# Fitting a helical minibinder to a DUF2793 domain

A site built from strands and loops presents a mixture of nonpolar side chains, charges and exposed backbone. A binder must cover the greasy parts while compensating polar groups for the water they lose. Here an 89-residue, three-helix minibinder faces that problem on a DUF2793 domain-containing protein from Sphingomonadaceae. All structures and binding outcomes below are computed predictions, not measurements.

Target sequence: MPPKNVTSPAGFVPETAISFGERDTPATPVSAQSPLPVAQWMTAAIAAPLAGSTAASAVSAAFIPDLGRPIWISLSGNWIGTVTVRRSVDGGATRLPLTVAGAPWGVFTANAQEAVGEESVAGARWYVDVALTSGSVDYRMEQ

Starting binder: GDYLLYQLNQAIMTLMRWLPLLEQGKINSKKDFRKIKRYLRYNLRYFESYGDYVSPSDRRRYERYMKIFKRLYKAILKEIEKKEREQNQ

Predicted starting complex, target first:
Amino acid sequence: MPPKNVTSPAGFVPETAISFGERDTPATPVSAQSPLPVAQWMTAAIAAPLAGSTAASAVSAAFIPDLGRPIWISLSGNWIGTVTVRRSVDGGATRLPLTVAGAPWGVFTANAQEAVGEESVAGARWYVDVALTSGSVDYRMEQ
Amino acid sequence: GDYLLYQLNQAIMTLMRWLPLLEQGKINSKKDFRKIKRYLRYNLRYFESYGDYVSPSDRRRYERYMKIFKRLYKAILKEIEKKEREQNQ
């Protein structure tokens, strides 16, 4: 059945109560007849992934995302500390943490693989701000 | 445990995408409103039902994400109800 809840990534598929193509023809291709399935058939991202590793507190190089695509962070390694995703719309001069509905977002104290947002401002820069107490973290930001 | 937080993160991202589309009138059919309401009800029950199985180390993040999900949930329902009233005029 289609579009399962196509906004459900990575294997999460809600119950049939959310299916949009139950009278299905084959998987309803998305799209205009089923606006809730956001197109998961986007082309591959053009923005180069950001990847790095650090054993000390540091802020990553900039990641400049394609617009309108989910941005993912991956954290791995053996570390203690806090990783904060930060965003700048002034060329990196001011790097502010994220919020969702007024609450802090994009802050991690353990390994994770999570979507952290989407960008709508051309040229915005995203950063992985690593504050370590110990260990080393491998980070990746990509679309 | 960990997969529940992943699922909750994905639900939050979905609601973040839908809210501006609703506000802009780009999602405006009664059929779509019903689908969104079902999605909201199902996922709220799912996350609340399995919340007790979240590991202690993930508990604080789960609590925080649930608050965010519920805020978005309410905002989306409020917007849909507003649109439904306008369409019934």
């Amino acid at each position: 059945m289609p579009p399962k809840n196509v906004t459900s990534p990575a294997g999460f598929v809600p119950e049939t109560a959310i299916s949009f193509g139950e009278r299905d023809t084959p998987a309803t291709p998305v799209s205009a007849q089923s606006p809730l399935p956001v197109a998961q058939w986007m082309t591959a991202a053009i923005a180069a992934p950001l990847a790095g590793s650090t054993a000390a507190s540091a802020v990553s190089a900039a990641f400049i995302p394609d617009l309108g695509r989910p941005i993912w962070i991956s954290l791995s390694g053996n570390w203690i500390g806090t990783v904060t995703v930060r965003r700048s719309v002034d060329g990196g001069a001011t790097r502010l943490p994220l919020t969702v509905a007024g609450a802090p977002w994009g802050v991690f104290t353990a390994n994770a693989q999570e979507a952290v947002g989407e960008e709508s401002v051309a040229g915005a820069r995203w950063y992985v701000d690593v504050a370590l107490t110990s260990g080393s973290v491998d980070y990746r930001m990509e679309q | 445990g960990d997969y529940l937080l992943y699922q909750l993160n994905q639900a939050i991202m979905t609601l973040m995408r839908w809210l501006p589309l609703l506000e802009q009138g780009k999602i405006n059919s009664k059929k779509d409103f019903r689908k969104i309401k079902r999605y909201l009800r199902y996922n709220l029950r799912y996350f609340e039902s399995y919340g007790d199985y979240v590991s202690p180390s993930d508990r604080r993040r789960y609590e925080r994400y649930m608050k965010i999900f519920k805020r978005l949930y309410k905002a989306i329902l409020k917007e849909i109800e507003k649109k439904e009233r306008e369409q019934n005029q």

Each round mutates the binder and compares it with the baseline, the best design so far. The first baseline is the starting binder, which cannot be placed reliably on the target.

## Round 1: N9L

The short version for N9L: likely worse binding. Leucine replaces a polar amide on helix 1 with hydrocarbon. Neither version has a trustworthy placement, so contacts cannot explain the loss. Asn9 stays.

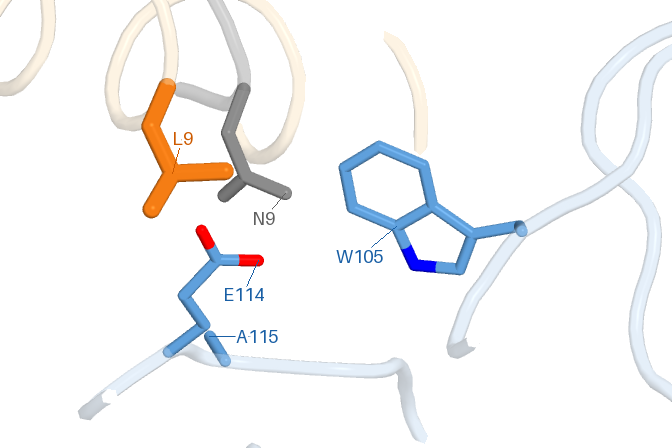
N9L near target Trp105, Glu114 and Ala115, with the old side chain gray, the new one orange and target residues blue. Dashes in these pictures mark polar contacts in a single prediction; the text counts only contacts that most of the models share.

## Round 2: R38F

R38F is predicted to have little effect on binding. The new aromatic ring on helix 2 finds no consistent partner on the target, which may explain the indifference. The baseline keeps Arg38.

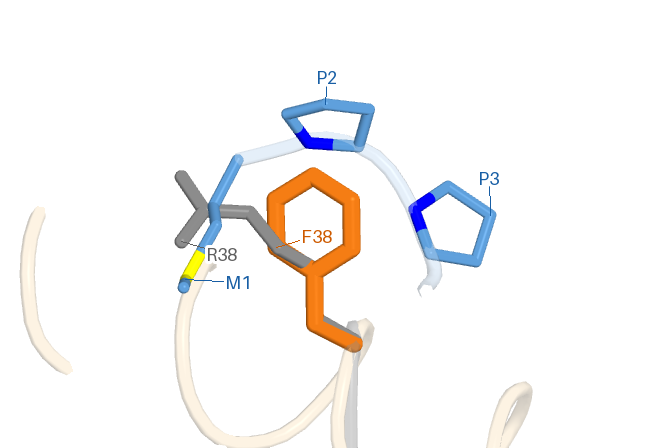
R38F near target Met1, Pro2 and Pro3, with the old binder overlaid on the new pose.

## Round 3: R61K

Set against the baseline, R61K outperforms it in the prediction. The binder now has a credible placement, with Lys61 on helix 3 forming a salt bridge to target Glu114. Both side chains are positive, so lysine's more compact charged tip may simply fit better. R61K is carried forward.

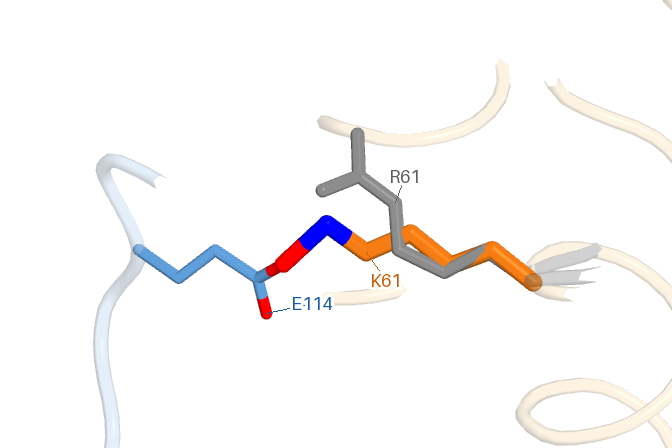
R61K near target Glu114, with the old binder overlaid on the new pose.

## Round 4: M13I

With M13I, the binder may well bind the target much as before. Met13 on helix 1 lies against the target strand at Ala115, Val116 and Gly117; isoleucine covers these and reaches Glu118. The pose shifts, adding contacts to target Glu114 and trading binder Leu72 for Leu19 at target Ala101. Either aliphatic side chain seems to serve here, and Met13 stays.

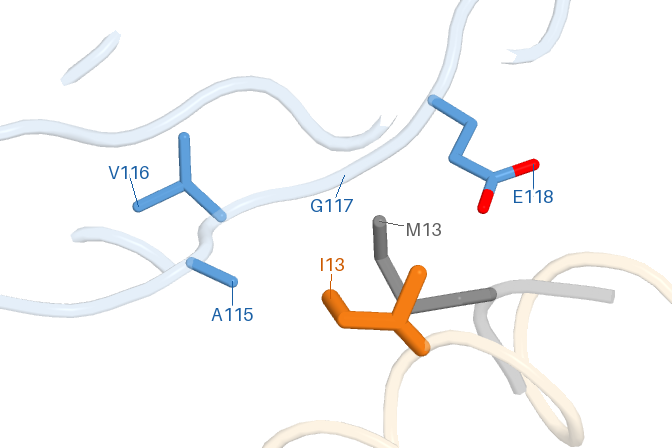
M13I beside target Ala115, Val116, Gly117 and Glu118.

## Round 5: R71V

For R71V, the short version is likely worse binding. Arg71 on helix 3 rests against Ala101 in a target loop, and with valine the binder's placement becomes uncertain. A short, branched side chain probably lacks the reach. Arg71 stays.

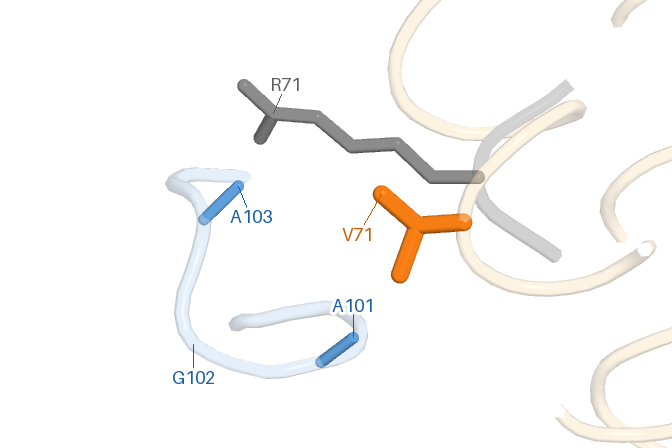
R71V beside target Ala101, Gly102 and Ala103.

## Round 6: Q10M

Q10M improves predicted binding. Gln10 on helix 1 only grazes target Trp72 and Ala115, whereas methionine settles against Trp72. A flexible thioether plausibly suits the indole ring better than an amide does. Although the pose shifts and binder Leu72 leaves target Ala101, Q10M joins the baseline.

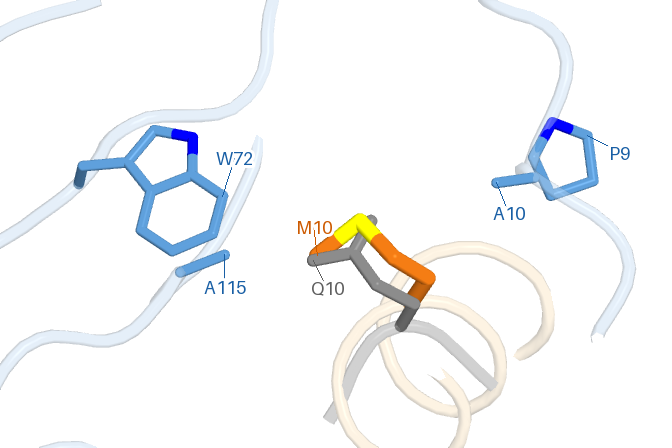
Q10M near target Pro9, Ala10, Trp72 and Ala115.

## Round 7: M10Q, M13F and I36A

The combination M10Q, M13F and I36A is computed to fall far below the baseline, and the placement becomes unreliable. Undoing Met10 forfeits the previous gain. Phenylalanine may be too rigid where Met13 meets target Trp105 and the Ala115 to Gly117 strand. Ile36 on helix 2 has no regular target contact to lose. Their shares cannot be separated, and none is kept.

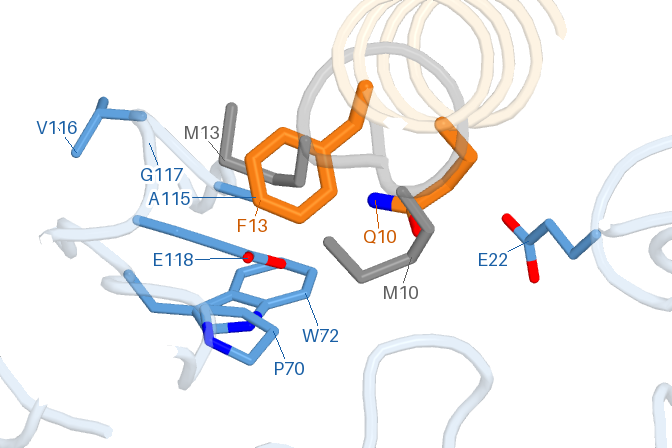
M13F and M10Q near target Trp72 and Ala115 through Glu118.

## Round 8: R71I

With R71I, the binder may well hold the target less tightly. In this baseline Arg71 lies along target Ala101 and Ala103 and hydrogen-bonds to the Ala101 backbone. Isoleucine merely brushes both, and the pose shifts, bringing binder Tyr39 onto target Ile18. Like valine, it lacks arginine's length and side-chain donors, a likely reason for both losses. Arg71 stays.

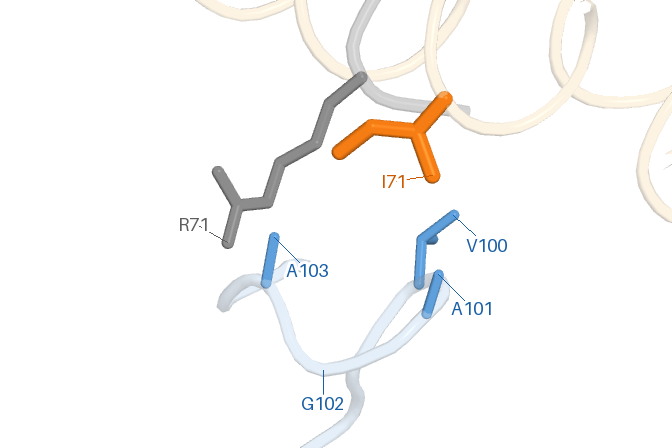
R71I beside the target loop from Val100 to Ala103.

## Round 9: D32N

D32N, in short: likely no change. Asp32 on helix 2 skims target Pro35. The neutral asparagine rests on target Leu36, as does binder Ile36 after a shift in pose. These extra contacts bring no clear benefit, and the mutation is not adopted in this round.

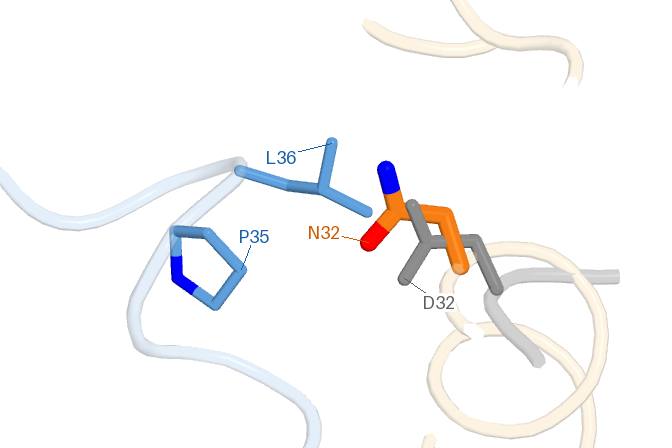
D32N beside target Pro35 and Leu36.

## Round 10: Y3P, N9Q and M13I

Together, Y3P, N9Q and M13I greatly weaken predicted binding, leaving no dependable placement. Asn9 hydrogen-bonds to the backbone of target Ala115, and glutamine's extra methylene could misplace that amide. Tyr3 makes no lasting target contact, but proline could disturb the start of helix 1. M13I alone was tolerated on an earlier baseline, which casts suspicion on the other two without settling the matter. All are discarded.

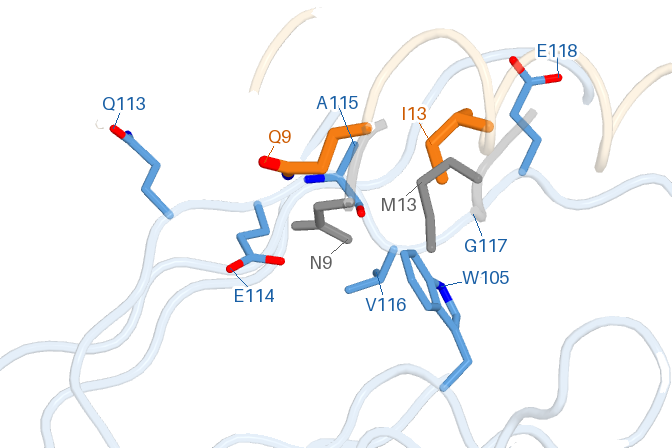
M13I and N9Q near target Trp105 and Gln113 through Glu118.

## Round 11: M13R

M13R underperforms the baseline by a wide margin in the prediction. Met13 covers target Trp105, Ala115, Val116 and Gly117; with arginine, the binder cannot be positioned with confidence. Burying a charge on this nonpolar patch is probably costly, consistent with the earlier tolerance of isoleucine. Met13 stays.

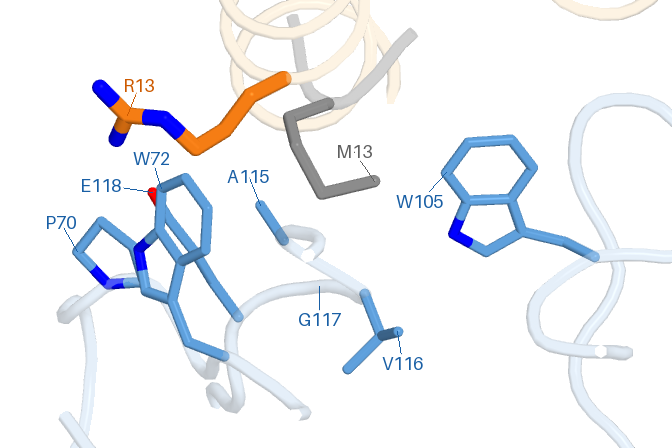
M13R near target Trp72, Trp105 and Ala115 through Glu118.

## Round 12: N43Q

With N43Q, the binder may well bind far less avidly. Asn43 on helix 2 has no persistent target contact, while glutamine reaches target Phe12. The pose shifts: binder Tyr39 gains target Ile18, but Arg71 loses both its packing and its hydrogen bond at target Ala101. The new contacts seem to come at the expense of more valuable ones. Asn43 stays.

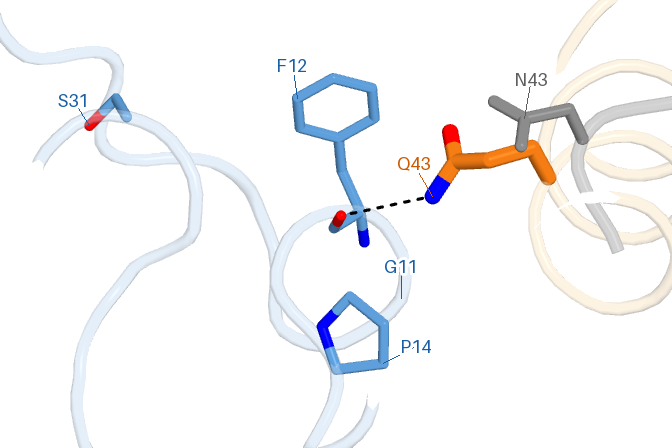
N43Q near target Gly11, Phe12, Pro14 and Ser31.

## Round 13: F47N

The brief verdict on F47N: likely worse binding. Neither residue at this helix 2 position touches the target consistently, so direct contacts do not explain the result. The pose does shift, and the ring may support the binder's own fold. Phe47 stays.

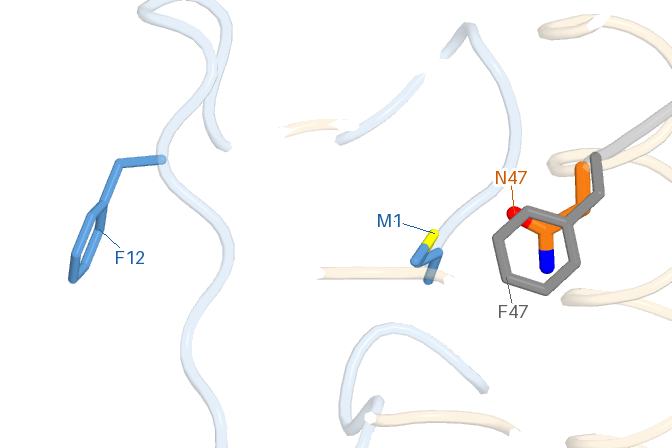
F47N near target Met1 and Phe12.

## Round 14: P20R, D32N and Y65F

P20R, D32N and Y65F together greatly improve predicted binding. Pro20 on helix 1 has no stable target partner, whereas arginine forms a salt bridge with target Glu118 and lies against Ser120. Asn32 again meets target Leu36. On helix 3, Phe65 keeps tyrosine's packing with target Trp105 and Glu114 but gives up the hydrogen bond to Glu114.

As the pose shifts, binder Leu19 gains target Ala101, Lys61 hydrogen-bonds to the target Gln113 backbone, and binder Ile12 leaves target Trp105. The new salt bridge is an appealing explanation, and D32N alone changed little, but neither P20R nor Y65F is tested separately. All three enter the baseline.

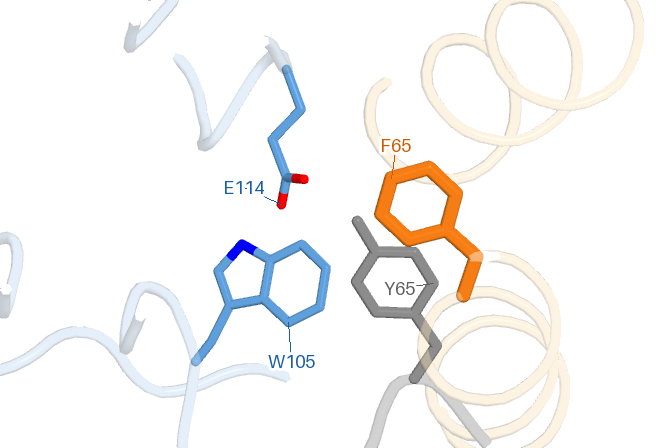
Y65F beside target Trp105 and Glu114.

## Round 15: N28T, K35Q and S49G

The set N28T, K35Q and S49G roughly matches the baseline in the prediction. Position 28, in a binder loop, and position 49, on helix 2, stay clear of regular target contact. Lys35 on helix 2 leans on target Leu36, while glutamine only brushes Ser34 and Leu36 in a shifted pose. This contact appears forgiving. The baseline is unchanged.

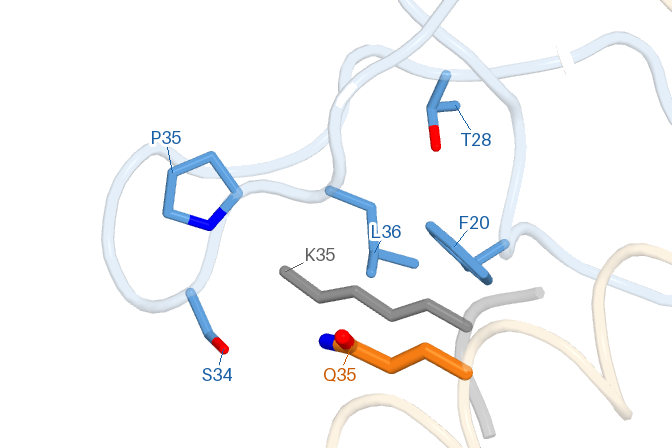
K35Q near target Ser34, Pro35 and Leu36.

## Round 16: R64N

With R64N, the binder may well bind the target more weakly. Arg64 on helix 3 forms a salt bridge with target Glu114. The shorter, neutral asparagine finds no lasting partner, and the binder adopts a different pose, suggesting that the charge pair helps set its orientation. Arg64 stays.

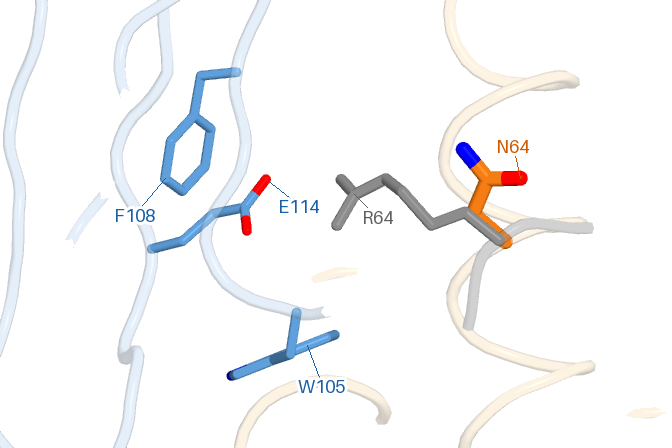
R64N near target Trp105, Phe108 and Glu114.

## Round 17: M10F, N43S and F65L

The short version for M10F, N43S and F65L: likely much worse binding. No reliable placement survives. A rigid ring replaces Met10 against target Trp72, serine shortens Asn43 where it grazes target Val13, and leucine removes the aromatic face that Phe65 offers target Trp105 and Glu114. Any of these could contribute, and none is kept.

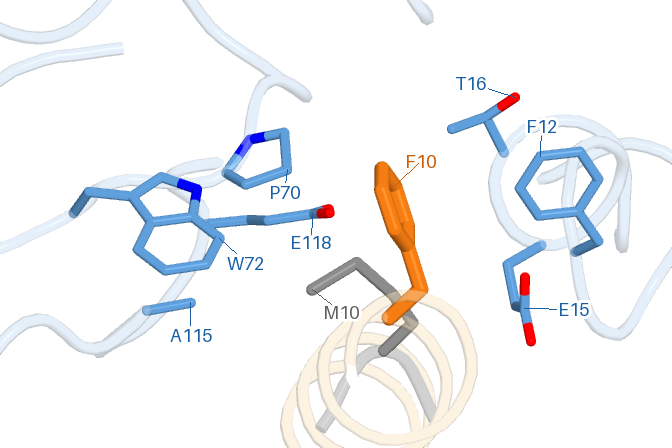
M10F near target Phe12, Pro70, Trp72 and Ala115.

## Round 18: A11S, R38K and Y42E

A11S, R38K and Y42E have no appreciable effect on predicted binding. Serine gives up the faint contact of Ala11, on helix 1, with target Phe12 and Val13. Positions 38 and 42 on helix 2 have no consistent target partners before or after, which probably explains the tolerance despite a shifted pose. The baseline stands.

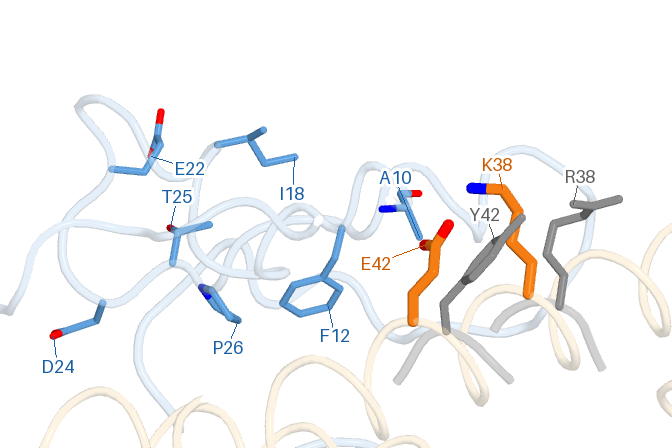
Y42E and R38K near target Phe12, Ile18, Glu22 and Asp24.

## The final design

The best design comes from round 14 and carries Q10M, P20R, D32N, R61K and Y65F. It is predicted to bind far better than the starting binder, with a confidently modelled interface.

Final binder: GDYLLYQLNMAIMTLMRWLRLLEQGKINSKKNFRKIKRYLRYNLRYFESYGDYVSPSDRRKYERFMKIFKRLYKAILKEIEKKEREQNQ

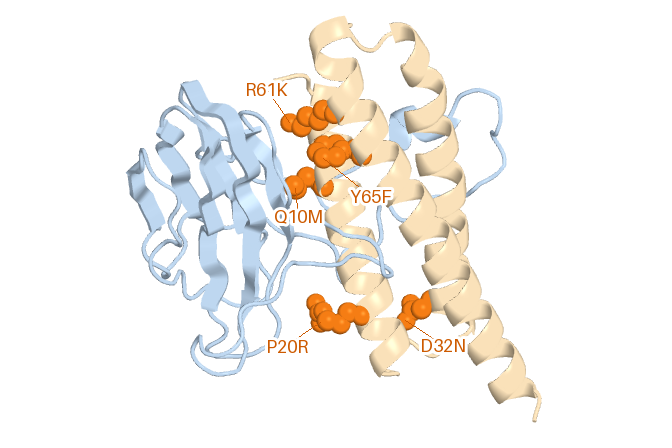
The whole final complex, with the target pale blue, the binder pale orange and side chains that differ from the start as orange spheres.

## What this target wants from a binder

The predictions favor nonpolar coverage of the target's tryptophans and neighboring strand. On helix 1, Tyr6 and Met10 meet target Trp72, while an aliphatic residue at 13 covers target Ala115 to Gly117 and Asn9 bonds to the Ala115 backbone. Binder Phe65 and Ile68 cover target Trp105, and Met16, Leu19, Ile68 and Leu72 gather around target Val100 and Ala101.

Around this core, the predictions favor long, positive side chains. Binder Arg17 and Arg20 pair with target Glu118, and Arg64 with Glu114. Lys61 and Arg71 reach the target backbone at Gln113 and Ala101. Several of these positions, including 6, 17 and 68, are supported only by modelled contacts. Helix 2 adds seemingly more forgiving contacts to target Leu36.

The predictions argue against arginine at binder position 13, leucine at 9, short branched residues at 71 and asparagine at 64. They also disfavor lengthening Asn43 or making Phe47 small and polar, even though neither is a main contact. An added contact is worth little if it pulls the binder away from its existing ones.